Mutations in a minibinder against PhnG

The target is the phosphonate C-P lyase system protein PhnG, from Bacillaceae.

Target sequence: MKRNRRMRILIEGSRDIPKNLAHEIEKNHSLEIIMKPQGALTMIKMRETAKKTLFYLGEVLVTECKVKVSNQVGIGIVTGMEEDLAYQLAVIDAAFKAELSEINEWIPLLEEEEKQMIAAKRLDAAIIQKTKVNFETMDV

Starting binder sequence: SIVMHTIEDLLRELLYIASDYDLTVRGIEIDGDNIKVNVTPDDTAGDADERAEAAAKEFQAVYKLWRASQ

In silico complex, binder last:
């Protein structure tokens, strides 16, 4: 499972998942904090070549944490003030890098969460389309 | 499918690349087909310029994929 795919699931899915997975690693392995969860502002500018205007997206607060588990450095990165989540993502990232046996059970769990997330998005889209069709039919 | 749809997805990928190279992102500038990610090394190791150059190639590659998904 690619890093960006699992991080999206952990950030956008149930927040109990990263909490429980990180806790399992804490219980069963030694952990060293390399960089405690800390926030920083990152400025993003966008310039459209066909326009003179600079699309200024502003400053984005990003929380980052680094931990070491089984001699592997894991990194957790999330937008906003998310110190606990950044830590949990770092622990999980280190576990994947170290190929710990726990991840064998995690992969099906993360794939099931992703499936639920996709199903929820499809249901929301279907409700919007049904509402739009009903409105158009009623307003002839 | 492998999709980086949002600007947040792009930002997250750029930050992971930088952090893997022990670089700190100071700013991001997007100008049409090109991206410039301003970084500073986290250390004074003699390979800092090489890490920054390697990261710059990865930033551009990731940006190209993100553009293609827009």
């Amino acid at each position: 499972m690619k890093r960006n795919r699992r991080m999206r699931i952990l950030i956008e899915g149930s927040r109990d998942i990263p909490k429980n997975l990180a806790h399992e690693i804490e219980k069963n392995h030694s952990l060293e904090i390399i960089m405690k969860p800390q926030g920083a502002l990152t400025m993003i500018k966008m310039r459209e070549t066909a326009k003179k205007t600079l699309f200024y997206l502003g400053e984005v607060l990003v929380t980052e944490c680094k931990v070491k588990v089984s001699n592997q450095v894991g990194i957790g990165i999330v937008t906003g003030m998310e110190e606990d989540l950044a830590y949990q993502l770092a622990v999980i990232d280190a576990a994947f890098k170290a190929e710990l046996s726990e991840i064998n059970e995690w992969i099906p769990l993360l794939e099931e969460e992703e499936k639920q997330m996709i199903a929820a998005k499809r249901l929301d889209a279907a409700i919007i389309q049904k509402t739009k069709v009903n409105f158009e039919t009623m307003d002839v | 499918s492998i999709v980086m749809h949002t600007i947040e997805d792009l930002l997250r990928e750029l930050l992971y690349i930088a952090s893997d190279y022990d670089l700190t992102v100071r700013g991001i500038e997007i100008d049409g087909d090109n991206i410039k990610v301003n970084v500073t090394p986290d250390d004074t190791a003699g390979d800092a310029d090489e890490r920054a150059e390697a990261a710059a190639k990865e930033f551009q590659a990731v940006y190209k994929l993100w553009r293609a998904s827009q």

All structures and binding outcomes here are computed predictions, and none has been measured.

1. Problem: What follows from changing the binder's D to Q at loop position 22, V to S at position 25 and D to Y at position 31, the latter two in its first strand? Solution: Predicted binding is greatly reduced, and no reliable complex emerges. Binder D31 originally rests against target R47 and hydrogen-bonds to T49, whereas D22 and V25 only graze the target. That makes position 31 a suspect, though it is not tested alone. The starting design remains the baseline.

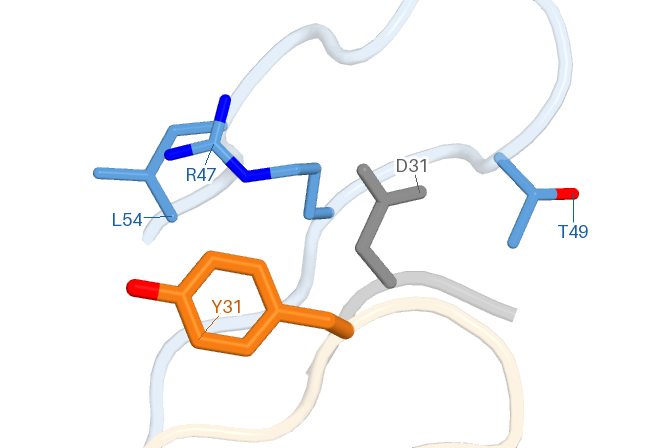
D to Y at binder position 31, with the old side chain gray, the new one orange, and target R47, T49 and L54 blue. In every panel, a dashed line is a polar contact in that particular model; only those that persist from model to model count as bonds in the text.

2. Problem: How does I to K at position 28, in the first strand, fare alone? Solution: Computed binding goes down sharply. Binder I28 lies against target T42 and I44 while its backbone pairs with target M43 and K45. The lysine variant cannot be placed with confidence, probably because a charge is costly to bury beside a nonpolar side chain where the two strands meet.

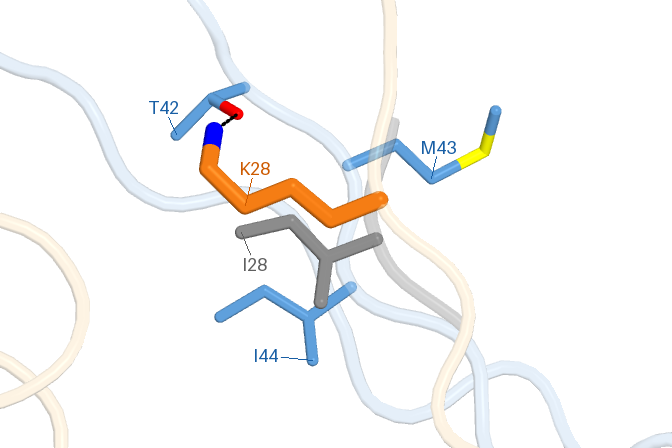
I to K at binder position 28, with target T42, M43 and I44.

3. Problem: A variant combines E to K at position 13 and L to P at position 15, in the first helix, with V to M at position 25. What happens? Solution: The modelled interface deteriorates. Binder K13 touches target N4 without the former hydrogen bond, and P15 retains target I77 but loses V62. Binder M25 gains packing against target T42, while hydrogen bonds to target I75 and T49 disappear elsewhere. Proline may disturb the helix, but the three effects are entangled.

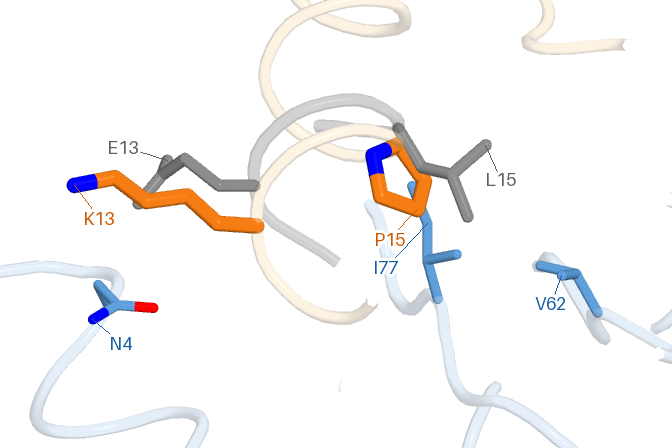
L to P at binder position 15 and E to K at position 13, with target N4, V62 and I77.

4. Problem: What is the effect of E to N at position 8 and S to N at position 19, in the first helix, plus E to R at strand position 29? Solution: Predicted binding is reduced. Both asparagines preserve the earlier hydrogen bonds, to target T79 and to target E64 and K66 respectively. Binder R29, however, hardly reaches target K45, against which E29 rested. Repulsion between positive side chains could contribute.

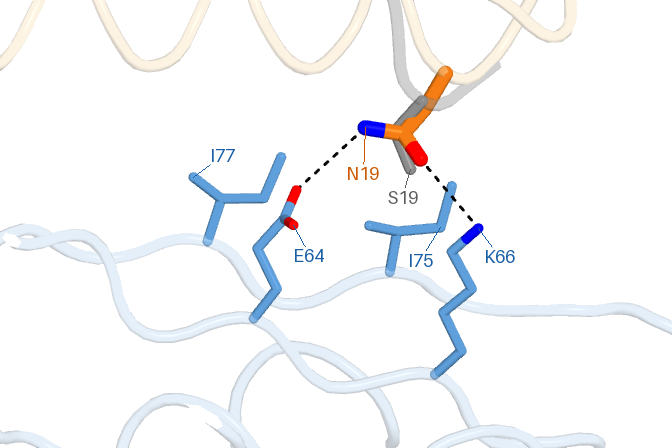
S to N at binder position 19, with target E64, K66, I75 and I77.

5. Problem: What does L to P at position 15 do by itself? Solution: It is predicted to be severely damaging. Binder L15 covers target V62 and I77, and the variant has no dependable binding mode. Proline lacks the backbone NH needed for helical hydrogen bonding, so it likely distorts the helix. The contacts do not explain why variant 3, with the same proline, suffers less.

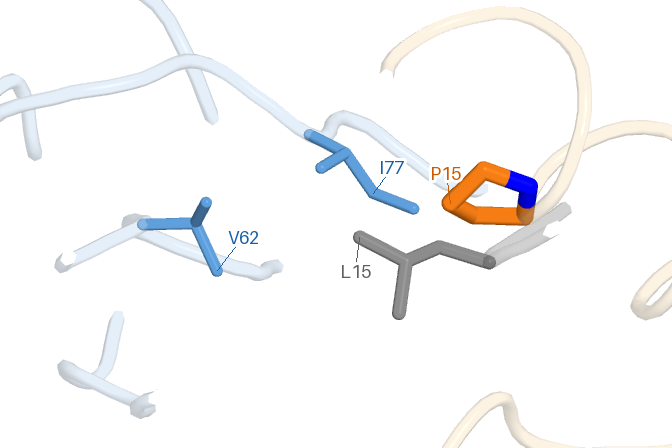
L to P at binder position 15, with target V62 and I77.

6. Problem: Consider I to R at loop position 2, D to L at helix position 20 and I to Y at position 28. How does this variant compare with the baseline? Solution: Computed binding goes down. The binder sits differently, and L20 meets target N4, M7 and R8 in place of the aspartate's salt bridges to target R3 and K97. Binder Y28 pairs its backbone with target R47 instead of M43 and K45, suggesting that the ring fits the original strand alignment poorly. Position 2 makes no lasting contact either way.

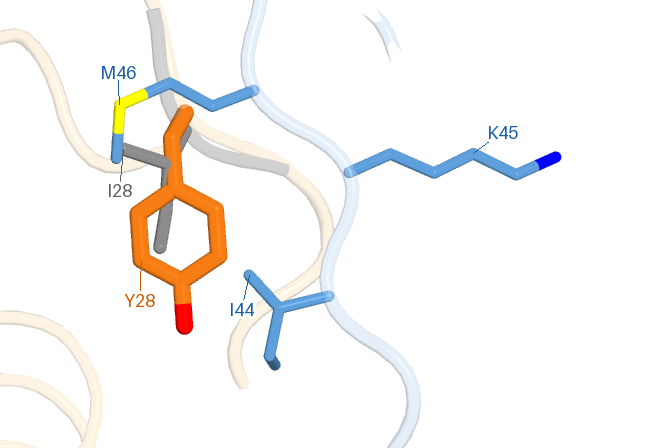
I to Y at binder position 28, with target I44, K45 and M46 and the old binder overlaid on the new pose.

7. Problem: What results from Y to F at helix position 16, I to Q at position 28 and E to N at position 29? Solution: Predicted binding is strongly reduced, leaving no trustworthy pose. Binder Y16 had hydrogen-bonded to the backbone of target I75 and I77, and phenylalanine has no hydroxyl to offer. Glutamine would put a polar group by target I44, and asparagine shortens the side chain facing target K45. Any of these could matter.

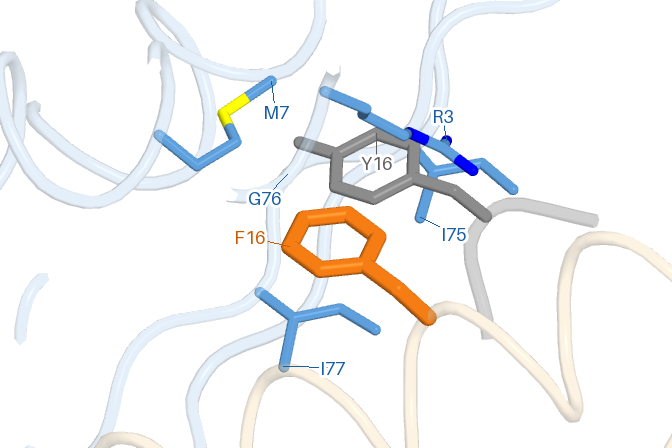
Y to F at binder position 16, with target R3, M7, I75 and I77.

8. Problem: How does the binder respond to L to V at helix position 11, Y to I at position 16 and D to S at position 31? Solution: The modelled interface deteriorates. In a shifted pose, binder V11 still meets target I44 and V60. Binder I16 reaches only target N4, giving up the tyrosine's spread over R3, M7, I75 and I77, and binder S31 loses the hydrogen bond to target T49. The smaller residues at 16 and 31 seem to cover too little surface.

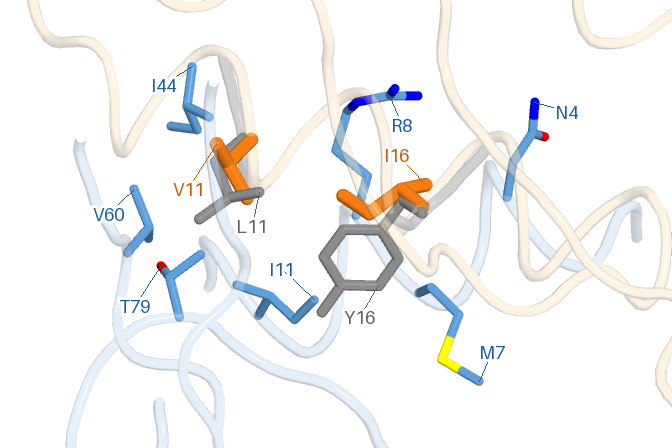
Y to I at binder position 16 and L to V at position 11, with target N4, M7, I44 and V60 and the old binder overlaid on the new pose.

9. Problem: What comes of E to W at position 13 alone? Solution: Predicted binding is essentially unchanged. The hydrogen bond to target N4 goes, and the tryptophan finds no consistent partner. As the binder shifts, its I7 gains target I44 and its L11 gains target T79, while its L15 leaves target V62. Gains and losses may cancel, and the mutation is not carried forward.

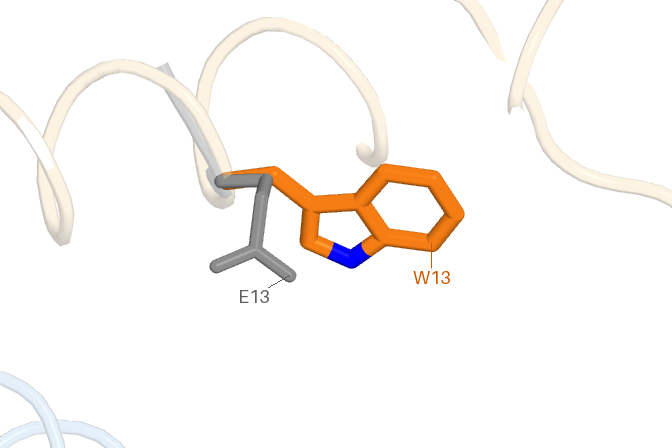
E to W at binder position 13, with the old binder overlaid on the new pose and no target residue near enough to draw.

10. Problem: What comes of S to A at position 19 alone? Solution: Predicted binding is greatly improved, and this variant becomes the baseline. Binder S19 hydrogen-bonded to target E64 and K66 and touched I75. In a shifted pose, A19 lies against target R3 and M7, with a backbone hydrogen bond to R3. Binder I7 gains target I44, and binder L11 and R12 gain target T79. Alanine favors helices and has no hydroxyl to satisfy, which plausibly lets the helix settle into a better position.

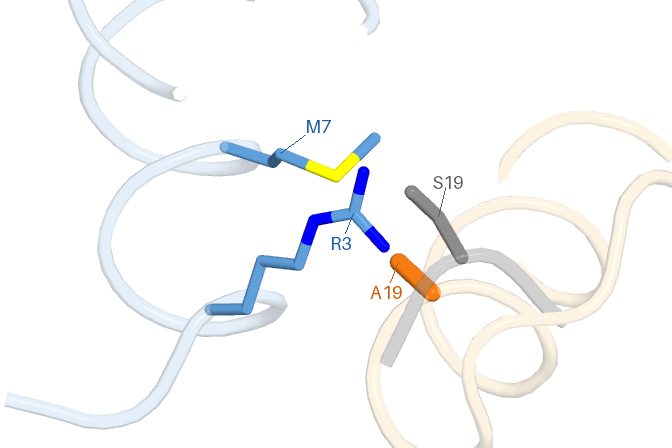
S to A at binder position 19, with target R3 and M7 and the old binder overlaid on the new pose.

11. Problem: On the A19 baseline, what follows from E to K at position 8, G to S at strand position 27 and I to L at position 28? Solution: The combination is predicted to be tolerated, but is not retained. Binder L28 preserves the backbone pairing and the contact with target I44, as suits a similarly sized aliphatic residue. Binder S27 adds packing against target M43, while binder positions 8 and 12 lose their hydrogen bonds to target T79.

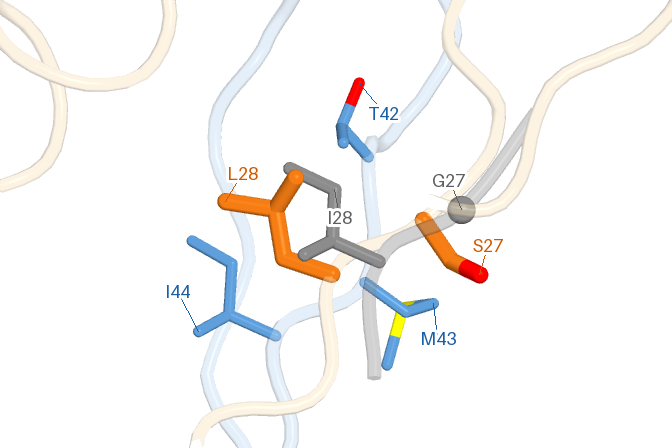
I to L at binder position 28 and G to S at position 27, with target T42, M43 and I44.

12. Problem: How do D to K at position 20, D to I at position 22 and I to Y at position 28 fare together? Solution: Computed binding goes down steeply, with no convincing placement of the binder. In the baseline, binder D20 hydrogen-bonds to target N4 and binder D22 forms a salt bridge with target R3. Removing both acids and adding a positive charge near that arginine is probably unfavorable, and tyrosine may also crowd the strand junction.

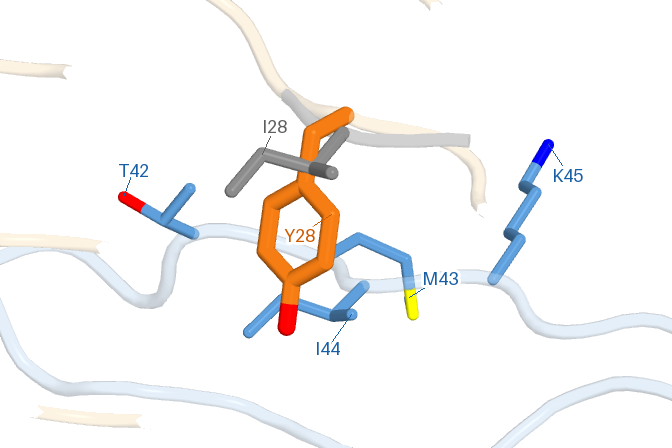
I to Y at binder position 28, with target T42, M43, I44 and K45 and the variant overlaid on the earlier pose.

13. Problem: What happens with Y to W at position 16, D to W at position 22 and D to E at position 31? Solution: The modelled interface deteriorates badly. The binder shifts, and its W16 meets target R3, M7 and I77, abandoning the tyrosine's contacts with target R8, I11 and E12. Binder W22 trades the salt bridge to target R3 for packing elsewhere. Binder E31 gains a salt bridge to target R47, but the new contacts apparently fail to repay the lost ones.

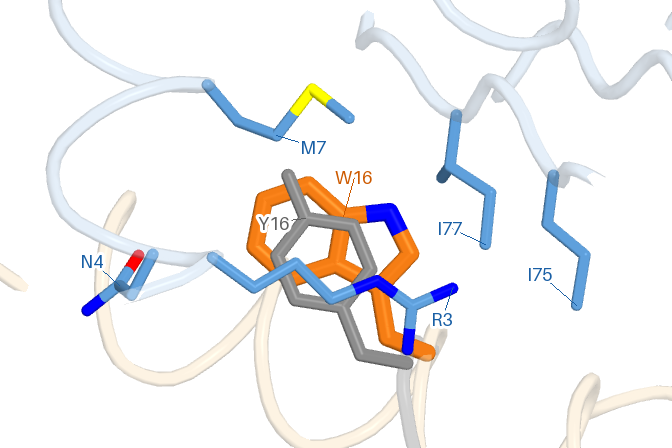
Y to W at binder position 16, with target R3, M7 and I77 and the old binder overlaid on the new pose.

14. Problem: Take I to W at position 28, E to D at position 29 and D to W at loop position 42. What is the result? Solution: The set is predicted to be highly damaging. Binder W28 and D29 keep the strand contacts, but the pose shifts and binder L11 leaves target T42 and T79. Binder W42 loses the aspartate's salt bridge to target R3 and its contact with I75. Either the missing charge or the added bulk could be responsible.

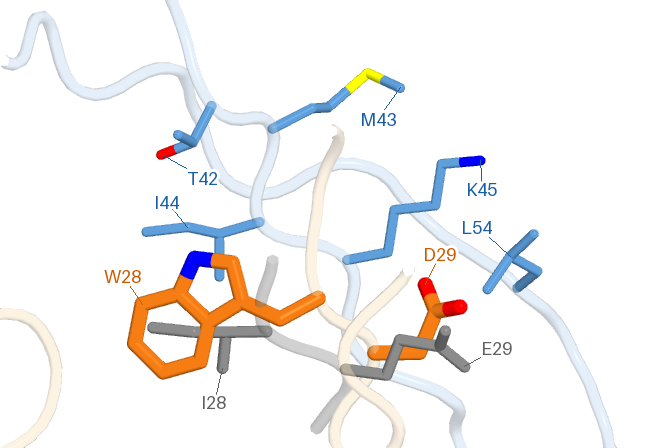
I to W at binder position 28 and E to D at position 29, with target T42, M43, I44 and K45.

15. Problem: What is the effect of I to P at position 2, D to M at position 20 and S to Q at position 69, in the second helix? Solution: Computed binding goes up, and all three mutations join the baseline. Binder M20 rests against target N4 without the aspartate's hydrogen bonds, and binder A19 loses target M7. Positions 2 and 69 have no persistent target partner before or after. The contacts do not explain the gain, though methionine's greater helix preference might contribute.

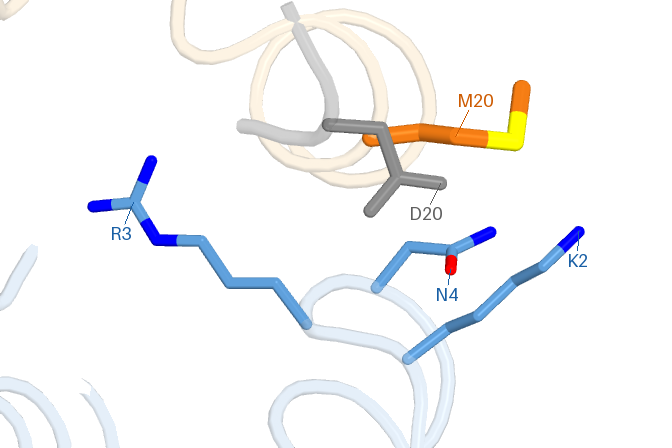
D to M at binder position 20, with target K2, R3 and N4.

16. Problem: How does this baseline respond to E to K at position 8, L to Q at position 15 and I to L at position 28? Solution: Predicted binding is about unchanged, so the baseline stands. Binder L28 again preserves the strand contacts, while K8 keeps target V60 but loses T79. Binder Q15 only brushes the patch around target I77. This suggests that proline's earlier cost at position 15 owes more to backbone distortion than to lost packing.

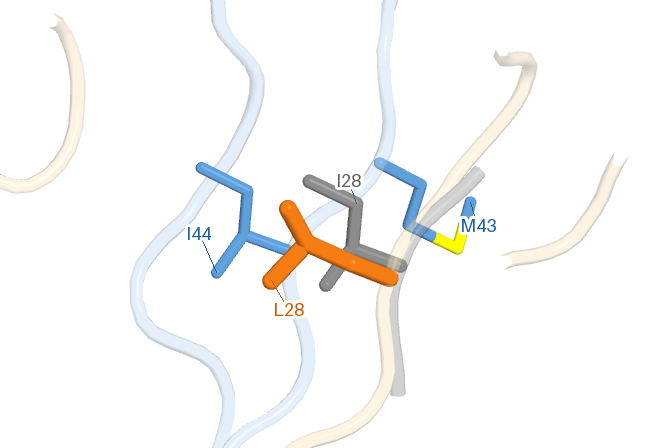
I to L at binder position 28, with target M43 and I44.

17. Problem: What results from E to H at position 8, D to E at position 22 and R to Q at strand position 26? Solution: The modelled interface deteriorates markedly. In a shifted pose, binder H8 touches target T79 without a hydrogen bond. Binder E22 loses the salt bridge to target R3 despite keeping its charge, and binder Q26 loses the one to target E64. Since variants with lysine at position 8 are tolerated, the lost salt bridges seem the likelier cause.

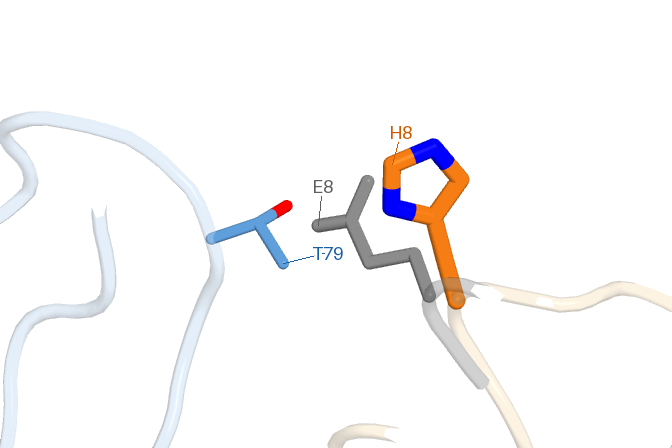
E to H at binder position 8, with target T79 and the old binder overlaid on the new pose.

The best design overall is variant 15, whose predicted binding is greatly improved over the start and whose interface is confidently modelled. It carries I to P at position 2, S to A at position 19, D to M at position 20 and S to Q at position 69.

Final binder sequence: SPVMHTIEDLLRELLYIAAMYDLTVRGIEIDGDNIKVNVTPDDTAGDADERAEAAAKEFQAVYKLWRAQQ

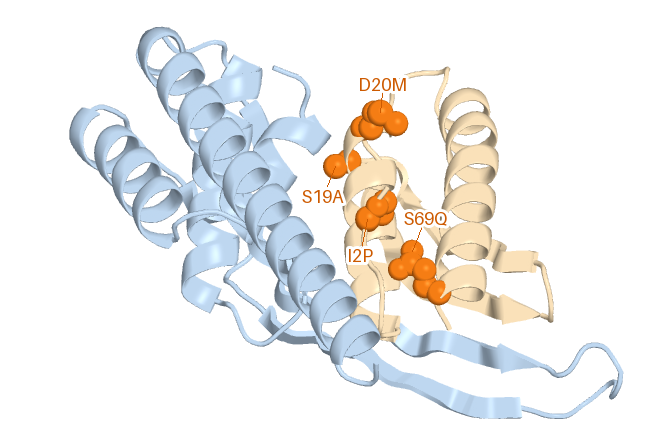
The whole final complex, with the target pale blue, the binder pale orange and side chains that differ from the start as orange spheres.

The predictions favor a binder strand whose positions 28 and 30 pair with the backbone of target M43, K45 and R47, with isoleucine or leucine at 28 and an acidic D31 beside target R47. Alongside it, they favor an unbroken helix that sets binder I7, L11 and L15 against the target's sheet and binder Y16 against target M7, R8, I11 and E12. Alanine at position 19 is the one gain traced to a single mutation, while M20 is supported only in combination. Binder D22 and D42 pair with target R3, and binder R26 with target E64, so these charges appear worth keeping.

The predictions most clearly disfavor proline at position 15 and lysine at position 28. On the weaker evidence of combined mutations, they also disfavor aromatic residues or glutamine at 28, replacing Y16, and disturbing the salt bridges to target R3 and E64.